Antibody variants against stage III sporulation protein AB

A surface that mixes small hydrophobic side chains with long charged ones is awkward to bind, because a partner has to cover the nonpolar patches without burying a charge unpaired. A largely helical site on stage III sporulation protein AB from Faecalibacterium posed this problem for an antibody Fv. All structures and binding outcomes here came from computation, and none from experiment.

Target sequence: MSAAALRWAAAALLAVCGFCAGDARRQKLARRRRTLEQTIALLTRLRQEIAYRRTDLGQLYRTLAAEYSPGDSLGRAMKKAECFAGMQPPADLSLEEAACFAVCFGQLGRTDAGRACAQLDYYLRRFGVFLEKAREEERLSASMDRRLGLAAGAILGLLVL

Starting antibody: VH: EVQLVQSGAEVKKPGESLKISCKGSGYNFKFYLIGWVRQMPGKGLEWMGYINPAKGETRYSEKFKVQVTISADKSISTAYLQWSSLKASDTAMYYCARIAPFDYVSGGPFVWGQGTLVTVSS VL: DIVMTQTPLSLSVTPGQPASISCRSSQSLLDSNGFTLLHWYLQKPGQSPQLLIYEVSNLASGVPDRFSGSGSGTDFTLKISRVEAEDVGVYYCMQTLQSPPTFGQGTKVEIK

The two are predicted to dock like this:
Amino acid sequence: MSAAALRWAAAALLAVCGFCAGDARRQKLARRRRTLEQTIALLTRLRQEIAYRRTDLGQLYRTLAAEYSPGDSLGRAMKKAECFAGMQPPADLSLEEAACFAVCFGQLGRTDAGRACAQLDYYLRRFGVFLEKAREEERLSASMDRRLGLAAGAILGLLVL
Amino acid sequence: EVQLVQSGAEVKKPGESLKISCKGSGYNFKFYLIGWVRQMPGKGLEWMGYINPAKGETRYSEKFKVQVTISADKSISTAYLQWSSLKASDTAMYYCARIAPFDYVSGGPFVWGQGTLVTVSS
Amino acid sequence: DIVMTQTPLSLSVTPGQPASISCRSSQSLLDSNGFTLLHWYLQKPGQSPQLLIYEVSNLASGVPDRFSGSGSGTDFTLKISRVEAEDVGVYYCMQTLQSPPTFGQGTKVEIK
Repeated sequence: MSAAALRWAAAALLAVCGFCAGDARRQKLARRRRTLEQTIALLTRLRQEIAYRRTDLGQLYRTLAAEYSPGDSLGRAMKKAECFAGMQPPADLSLEEAACFAVCFGQLGRTDAGRACAQLDYYLRRFGVFLEKAREEERLSASMDRRLGLAAGAILGLLVL
Repeated sequence: EVQLVQSGAEVKKPGESLKISCKGSGYNFKFYLIGWVRQMPGKGLEWMGYINPAKGETRYSEKFKVQVTISADKSISTAYLQWSSLKASDTAMYYCARIAPFDYVSGGPFVWGQGTLVTVSS
Repeated sequence: DIVMTQTPLSLSVTPGQPASISCRSSQSLLDSNGFTLLHWYLQKPGQSPQLLIYEVSNLASGVPDRFSGSGSGTDFTLKISRVEAEDVGVYYCMQTLQSPPTFGQGTKVEIK
């Protein structure tokens, strides 16, 4: 392989490395979005169970915890706790999202079913807004972070040539 | 249980400094804002400002911006309200309140401290 | 600053009768996400304020069902369906749409 061919290969690798570094932020945003989607799904299921079955919250917790993968941040949070009130917010949530999570789950089991459903409807709306904002951030980042990383890598690659 | 416990009543003279405290317990202190509210004798409630203990960020209402300093020490779950030079017009009841952090002071339960009476007289 | 105006400023009610308190803001309290950021507090004699209702109509934990809130835009109402002796105190509305948050002047509720 010629010296020129080796220099061009090294430049291409630097551009690819730049692209992958830019993509890391996009992946972080995607994990946050997924965790918000799973949180909304959990709250939706809780609302259904409370409205129609009046199920014991301890049994419901164990049932729902088994339905989430330990590979997911929410699944790990559920596996570490013993009840909804003891759940720690998943680490990939923003500070504001984590606080909302803690308030929402920390109050469960303190009211009758009608008030519990009203509180869940409120938090579903709040998390809906968080999810829409997370989706927009992920969408805007999807090409921008990769483009900026690729550009930085390409600049470094040109210096090698 | 969630509690905010404020420091005791203070009697001071004009020109003296003062720092009152608000200690939170029963929750993760850094996930919530702490706000301060003044109630002058026989008057209504006035918002003074708040602190985000996680970020150390403060926001003051314009009326109080240069009169007081709000701070927090998240290692001991405590927020502070502080004057460098008290005036007789600072005589009031001061409350701290826990605020849900989403949209600053929107939504969620408010938990209030018991109040700290500050009396400034010559 | 958003000005919050309560009416009446004082209210004497026979026990068991309804009460209604109005709050008007100088501008709409609807935020860009569709939440209306108007809250109600009760300060009982000698106590700290306590949250009754958040975001117009949502009852805070531990608040009896005889309390209700309604309204939109700039006009809001707190209703007590049957006033009890424990409901005595000063009621405040509060907006959190703009910094600084602001309170109404307060409505003192007394038993006849």

Numbering is sequential along each chain and follows no antibody scheme. Each mutant was made from the running best, initially the starting antibody.

Methionine in place of light-chain Leu37 made the antibody bind far worse in the prediction. This CDR-L1 leucine had only grazed target Arg126, and the mutant could not be placed reliably on the target. So slight a contact did not explain the loss.

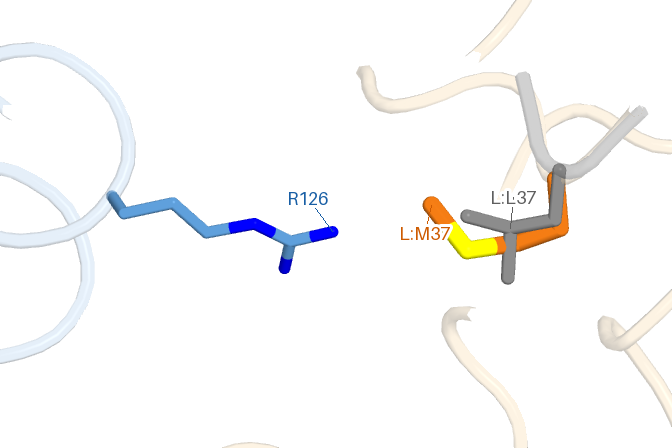
Methionine in place of light-chain Leu37 near target Arg126, with the old side chain gray, the new one orange and the target residue blue. These views use one predicted model apiece and draw its polar contacts as dashes; the description keeps to bonds found in a majority of the models.

With valine in place of light-chain Tyr54, the modelled interaction lost a great deal of strength against the running best. The framework tyrosine had rested against target Tyr122, and the mutant had no dependable binding position. A short, branched side chain probably could not reproduce the contact between the two aromatic residues.

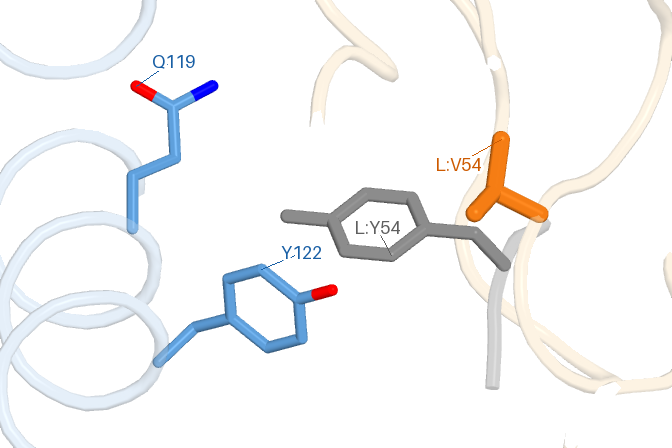
Valine in place of light-chain Tyr54, with target Gln119 and Tyr122.

Serine in place of heavy-chain Pro101 was a large downgrade to predicted binding. The CDR-H3 proline had lain against target Ala99, and no convincing complex emerged for the mutant. Serine is more polar and frees the backbone, which may have been costly with the surrounding residues as they then stood.

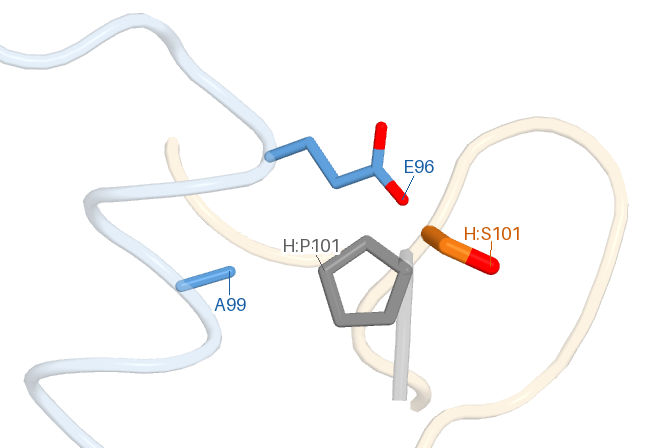
Serine in place of heavy-chain Pro101, with target Glu96 and Ala99.

The outcome of isoleucine in place of light-chain Tyr54 was a loss of computed binding. The mutant's placement was uncertain, as it had been with valine. Both results suggested that hydrophobicity alone was insufficient beside target Tyr122, and that the tyrosine's reach or flat ring mattered.

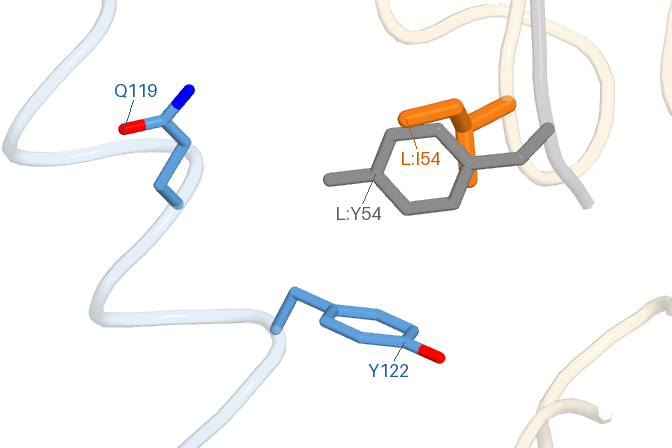
Isoleucine in place of light-chain Tyr54, overlaid on the earlier design's pose, with target Gln119 and Tyr122.

Judged against the running best, methionine in place of heavy-chain Ser106, asparagine in place of light-chain Gly34 and lysine in place of light-chain Tyr54 together conferred greatly diminished predicted binding. The CDR-H3 serine had brushed target Arg126, the CDR-L1 glycine had made a backbone hydrogen bond to target Arg125, and the tyrosine had met target Tyr122. The new contacts could not be established. Lysine may have been unwelcome on an arginine-rich surface, but no single swap could be blamed.

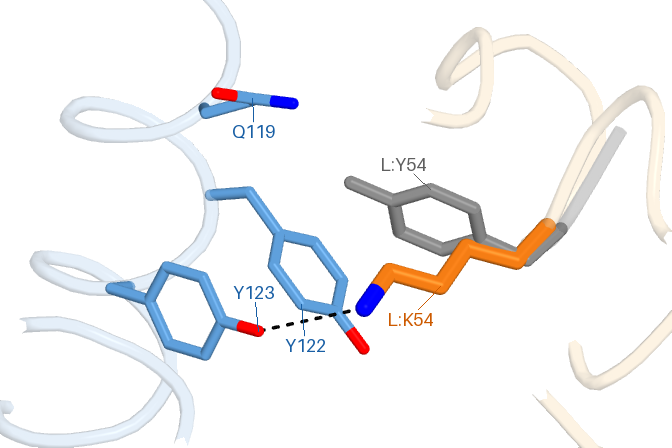
Lysine in place of light-chain Tyr54, with target Gln119, Tyr122 and Tyr123.

Leucine in place of light-chain Glu55 was predicted to make the antibody bind far worse. This CDR-L2 glutamate had leaned on target Tyr122, hydrogen-bonded to it and formed a salt bridge with target Arg126. The mutant lacked a trustworthy placement, plausibly because leucine could supply neither polar interaction.

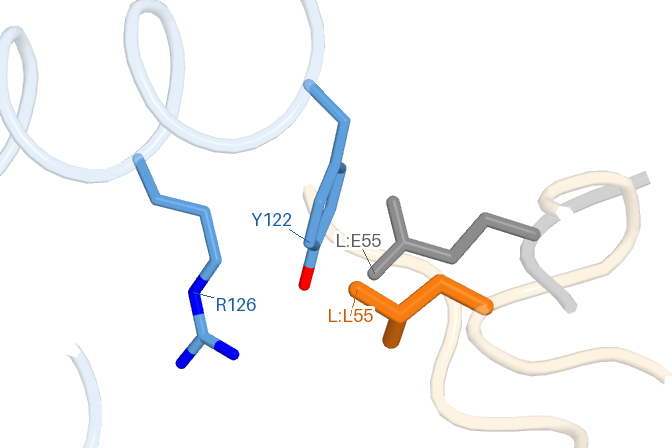
Leucine in place of light-chain Glu55, with target Tyr122 and Arg126.

With isoleucine in place of heavy-chain Asp103, the computed interaction fell far below the strength of the running best. The CDR-H3 aspartate had also formed a salt bridge with target Arg126, and the mutant's binding geometry was unresolved. Exchanging an acid for a hydrocarbon probably left that arginine's charge less well compensated.

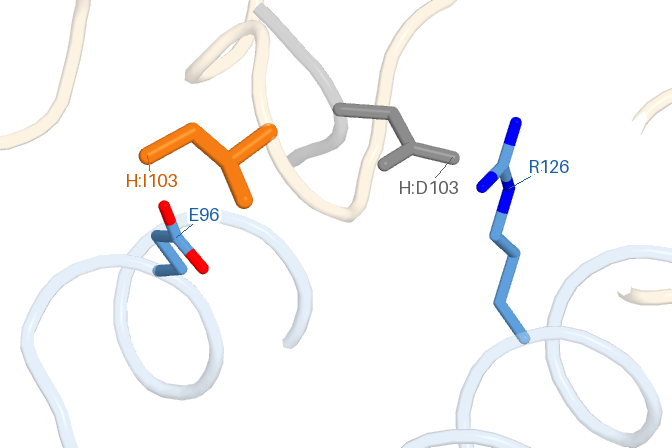
Isoleucine in place of heavy-chain Asp103, overlaid on the earlier design's pose, with target Glu96 and Arg126.

Aspartate in place of heavy-chain Phe110 was an upgrade to predicted binding, and this mutant became the running best. Neither side chain kept up a contact with the target from this CDR-H3 position, so the contacts did not explain the gain. An indirect effect on loop shape or overall charge was possible.

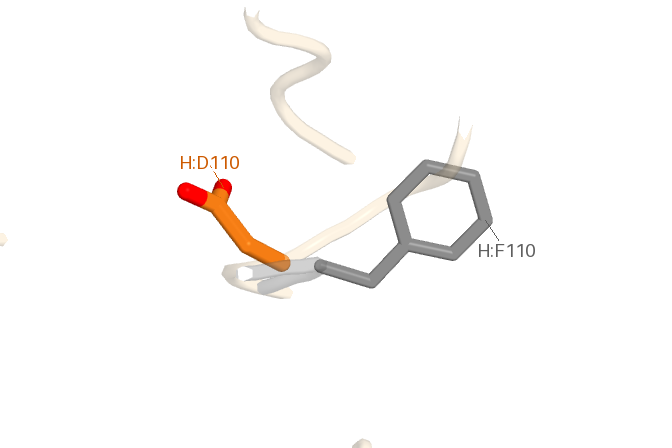
Aspartate in place of heavy-chain Phe110, with no target residue near enough to draw.

The outcome of methionine in place of heavy-chain Lys55 was a large loss of modelled binding. The CDR-H2 lysine had made only glancing contact with target Leu95, and the mutant found no reliable position. Methionine is similarly long but neutral, which hinted that the charge mattered, although the old contact did not show why.

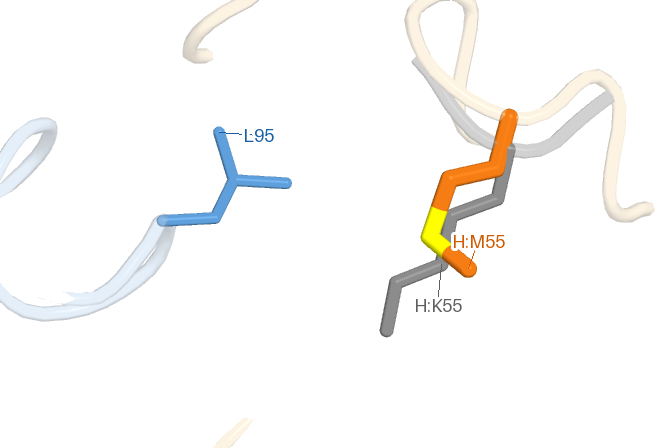
Methionine in place of heavy-chain Lys55, with target Leu95.

Judged against the running best, valine in place of heavy-chain Ala100 conferred improved predicted binding, and it was carried forward. The CDR-H3 alanine had scarcely reached target Val103, whereas valine sat against both Ala99 and Val103 of the target. Its extra methyl groups probably filled space over this nonpolar stretch of helix. A salt bridge also appeared between heavy-chain Lys55 and target Glu96 and may have contributed.

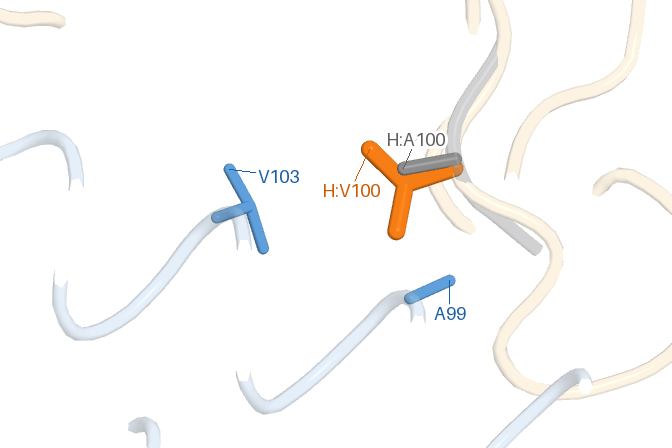
Valine in place of heavy-chain Ala100, with target Ala99 and Val103.

Tryptophan in place of heavy-chain Phe31, glutamate in place of heavy-chain Phe102 and glutamate in place of light-chain Asn33 together made predicted binding far worse. Phe31, in CDR-H1, had covered target Pro89, Leu95, Ala98 and Ala99. Phe102, in CDR-H3, had nestled among target Cys100, Tyr122, Tyr123 and Arg126, while Asn33, in CDR-L1, had touched target Val129. No dependable complex was obtained. Crowding by the larger ring or new charge against nonpolar surface could have been responsible, but the swaps were not tested separately.

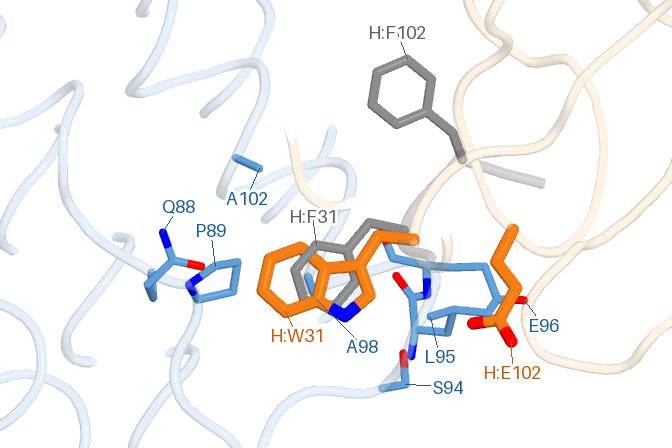
Tryptophan in place of heavy-chain Phe31 and glutamate in place of heavy-chain Phe102, overlaid on the earlier design's pose, with target residues including Pro89, Leu95, Glu96 and Ala98.

With phenylalanine in place of light-chain Leu59, the modelled interaction gained strength over the running best, and the swap was kept. Both residues lay against target Arg115 from CDR-L2. An aromatic face can interact favorably with arginine's flat, positively charged end, which may have accounted for the gain. It came even though the salt bridge between heavy-chain Lys55 and target Glu96 disappeared.

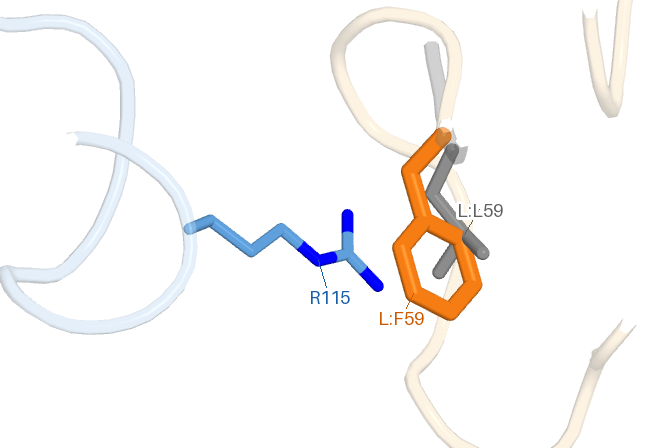
Phenylalanine in place of light-chain Leu59, with target Arg115.

Tyrosine in place of heavy-chain Phe31 was a roughly neutral swap for predicted binding, so the running best stayed as it was. Either ring covered target Pro89, Leu95, Ala98 and Ala99. The patch apparently accommodated the added hydroxyl without benefiting from it.

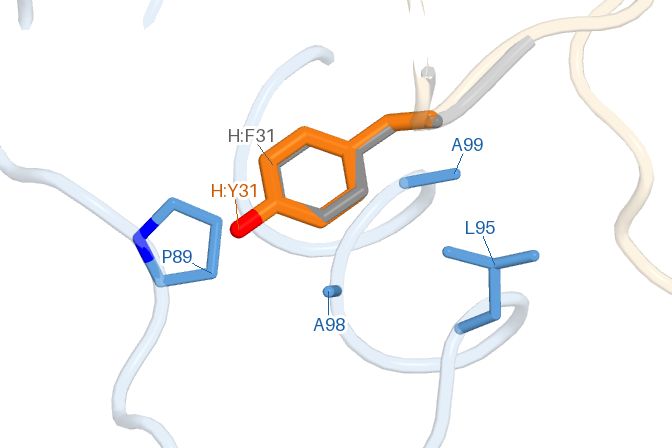
Tyrosine in place of heavy-chain Phe31, with target Pro89, Leu95, Ala98 and Ala99.

The outcome of tyrosine in place of Phe31, phenylalanine in place of Tyr32 and serine in place of Pro101, all heavy-chain swaps, was a gain in computed binding, and all three were carried forward. Tyr31 stayed on target Pro89, Ala98 and Ala99 but left Leu95. In CDR-H1, Tyr32 had only skimmed target Ala99, Ala102 and Val103, whereas Phe32 settled against Ala99 and Val103. Ser101 gave up proline's contact with target Ala99 and just reached target Glu96.

The tyrosine swap had been neutral alone, and the serine swap very harmful in the starting antibody. Perhaps heavy-chain Phe32 and the previously added Val100 made the proline dispensable by covering the same helix, but no individual swap could be credited.

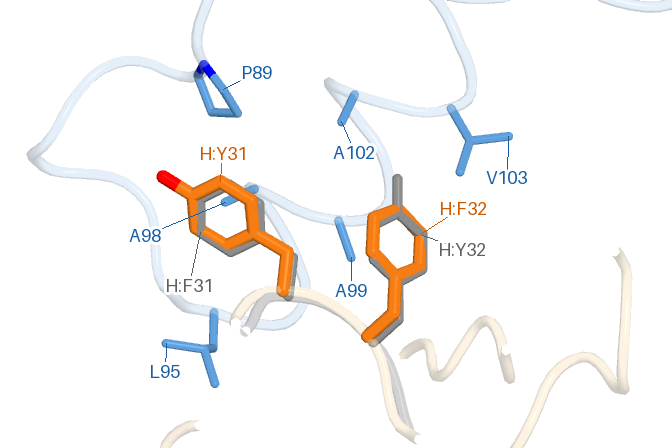
Tyrosine in place of heavy-chain Phe31 and phenylalanine in place of heavy-chain Tyr32, with target Pro89, Leu95, Ala98, Ala99, Ala102 and Val103.

Judged against the running best, aspartate in place of light-chain Glu55 conferred no real change in predicted binding and was not adopted. The shorter acid still touched and hydrogen-bonded to target Tyr122 and kept the salt bridge with target Arg126. Taken with the leucine mutant, this suggested that the carboxylate mattered more than side-chain length.

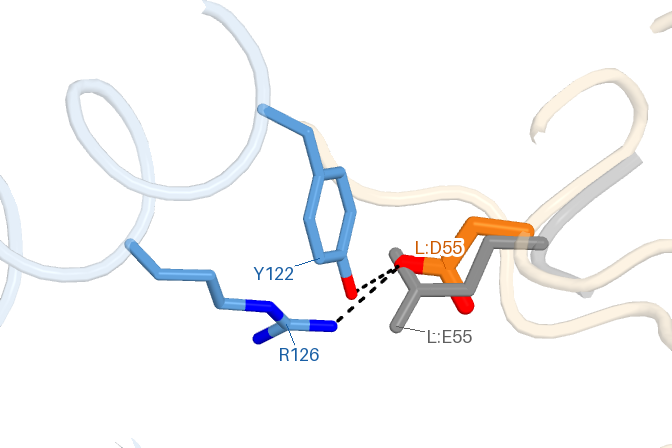
Aspartate in place of light-chain Glu55, with target Tyr122 and Arg126.

The best design overall carried heavy-chain Tyr31, Phe32, Val100, Ser101 and Asp110 together with light-chain Phe59. It was predicted to bind far better than the starting antibody, and its interface was modelled with confidence.

Final antibody: VH: EVQLVQSGAEVKKPGESLKISCKGSGYNFKYFLIGWVRQMPGKGLEWMGYINPAKGETRYSEKFKVQVTISADKSISTAYLQWSSLKASDTAMYYCARIVSFDYVSGGPDVWGQGTLVTVSS VL: DIVMTQTPLSLSVTPGQPASISCRSSQSLLDSNGFTLLHWYLQKPGQSPQLLIYEVSNFASGVPDRFSGSGSGTDFTLKISRVEAEDVGVYYCMQTLQSPPTFGQGTKVEIK

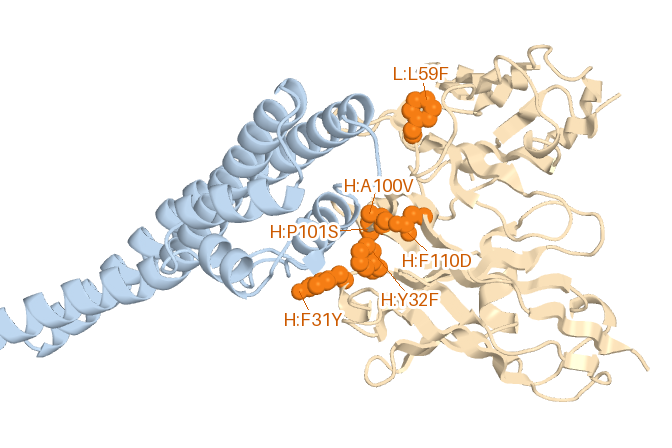
The whole final complex, with the target pale blue, the antibody pale orange and the side chains that differ from the start as orange spheres.

The predictions favored nonpolar cover for target Pro89, Ala98, Ala99 and Val103, supplied by aromatic rings at heavy-chain positions 31 and 32 and valine at heavy-chain position 100. In the best design, heavy-chain Phe102 added a ring against target Cys100, Arg126 and Phe130, and light-chain Phe35 lay along target Tyr122, Arg125, Arg126 and Val129. Among light-chain residues, the predictions favored tyrosine at 54 beside target Tyr122, either acid at 55 for target Tyr122 and Arg126, and phenylalanine at 59 against target Arg115, which also paired with light-chain Asp65.

The predictions disfavored branched aliphatic residues at light-chain position 54, methionine in place of light-chain Leu37 or heavy-chain Lys55, and hydrophobic replacements for light-chain Glu55 or heavy-chain Asp103, although the latter's salt bridge was absent from the final interface. Serine at heavy-chain position 101 fared well only in combination with other swaps.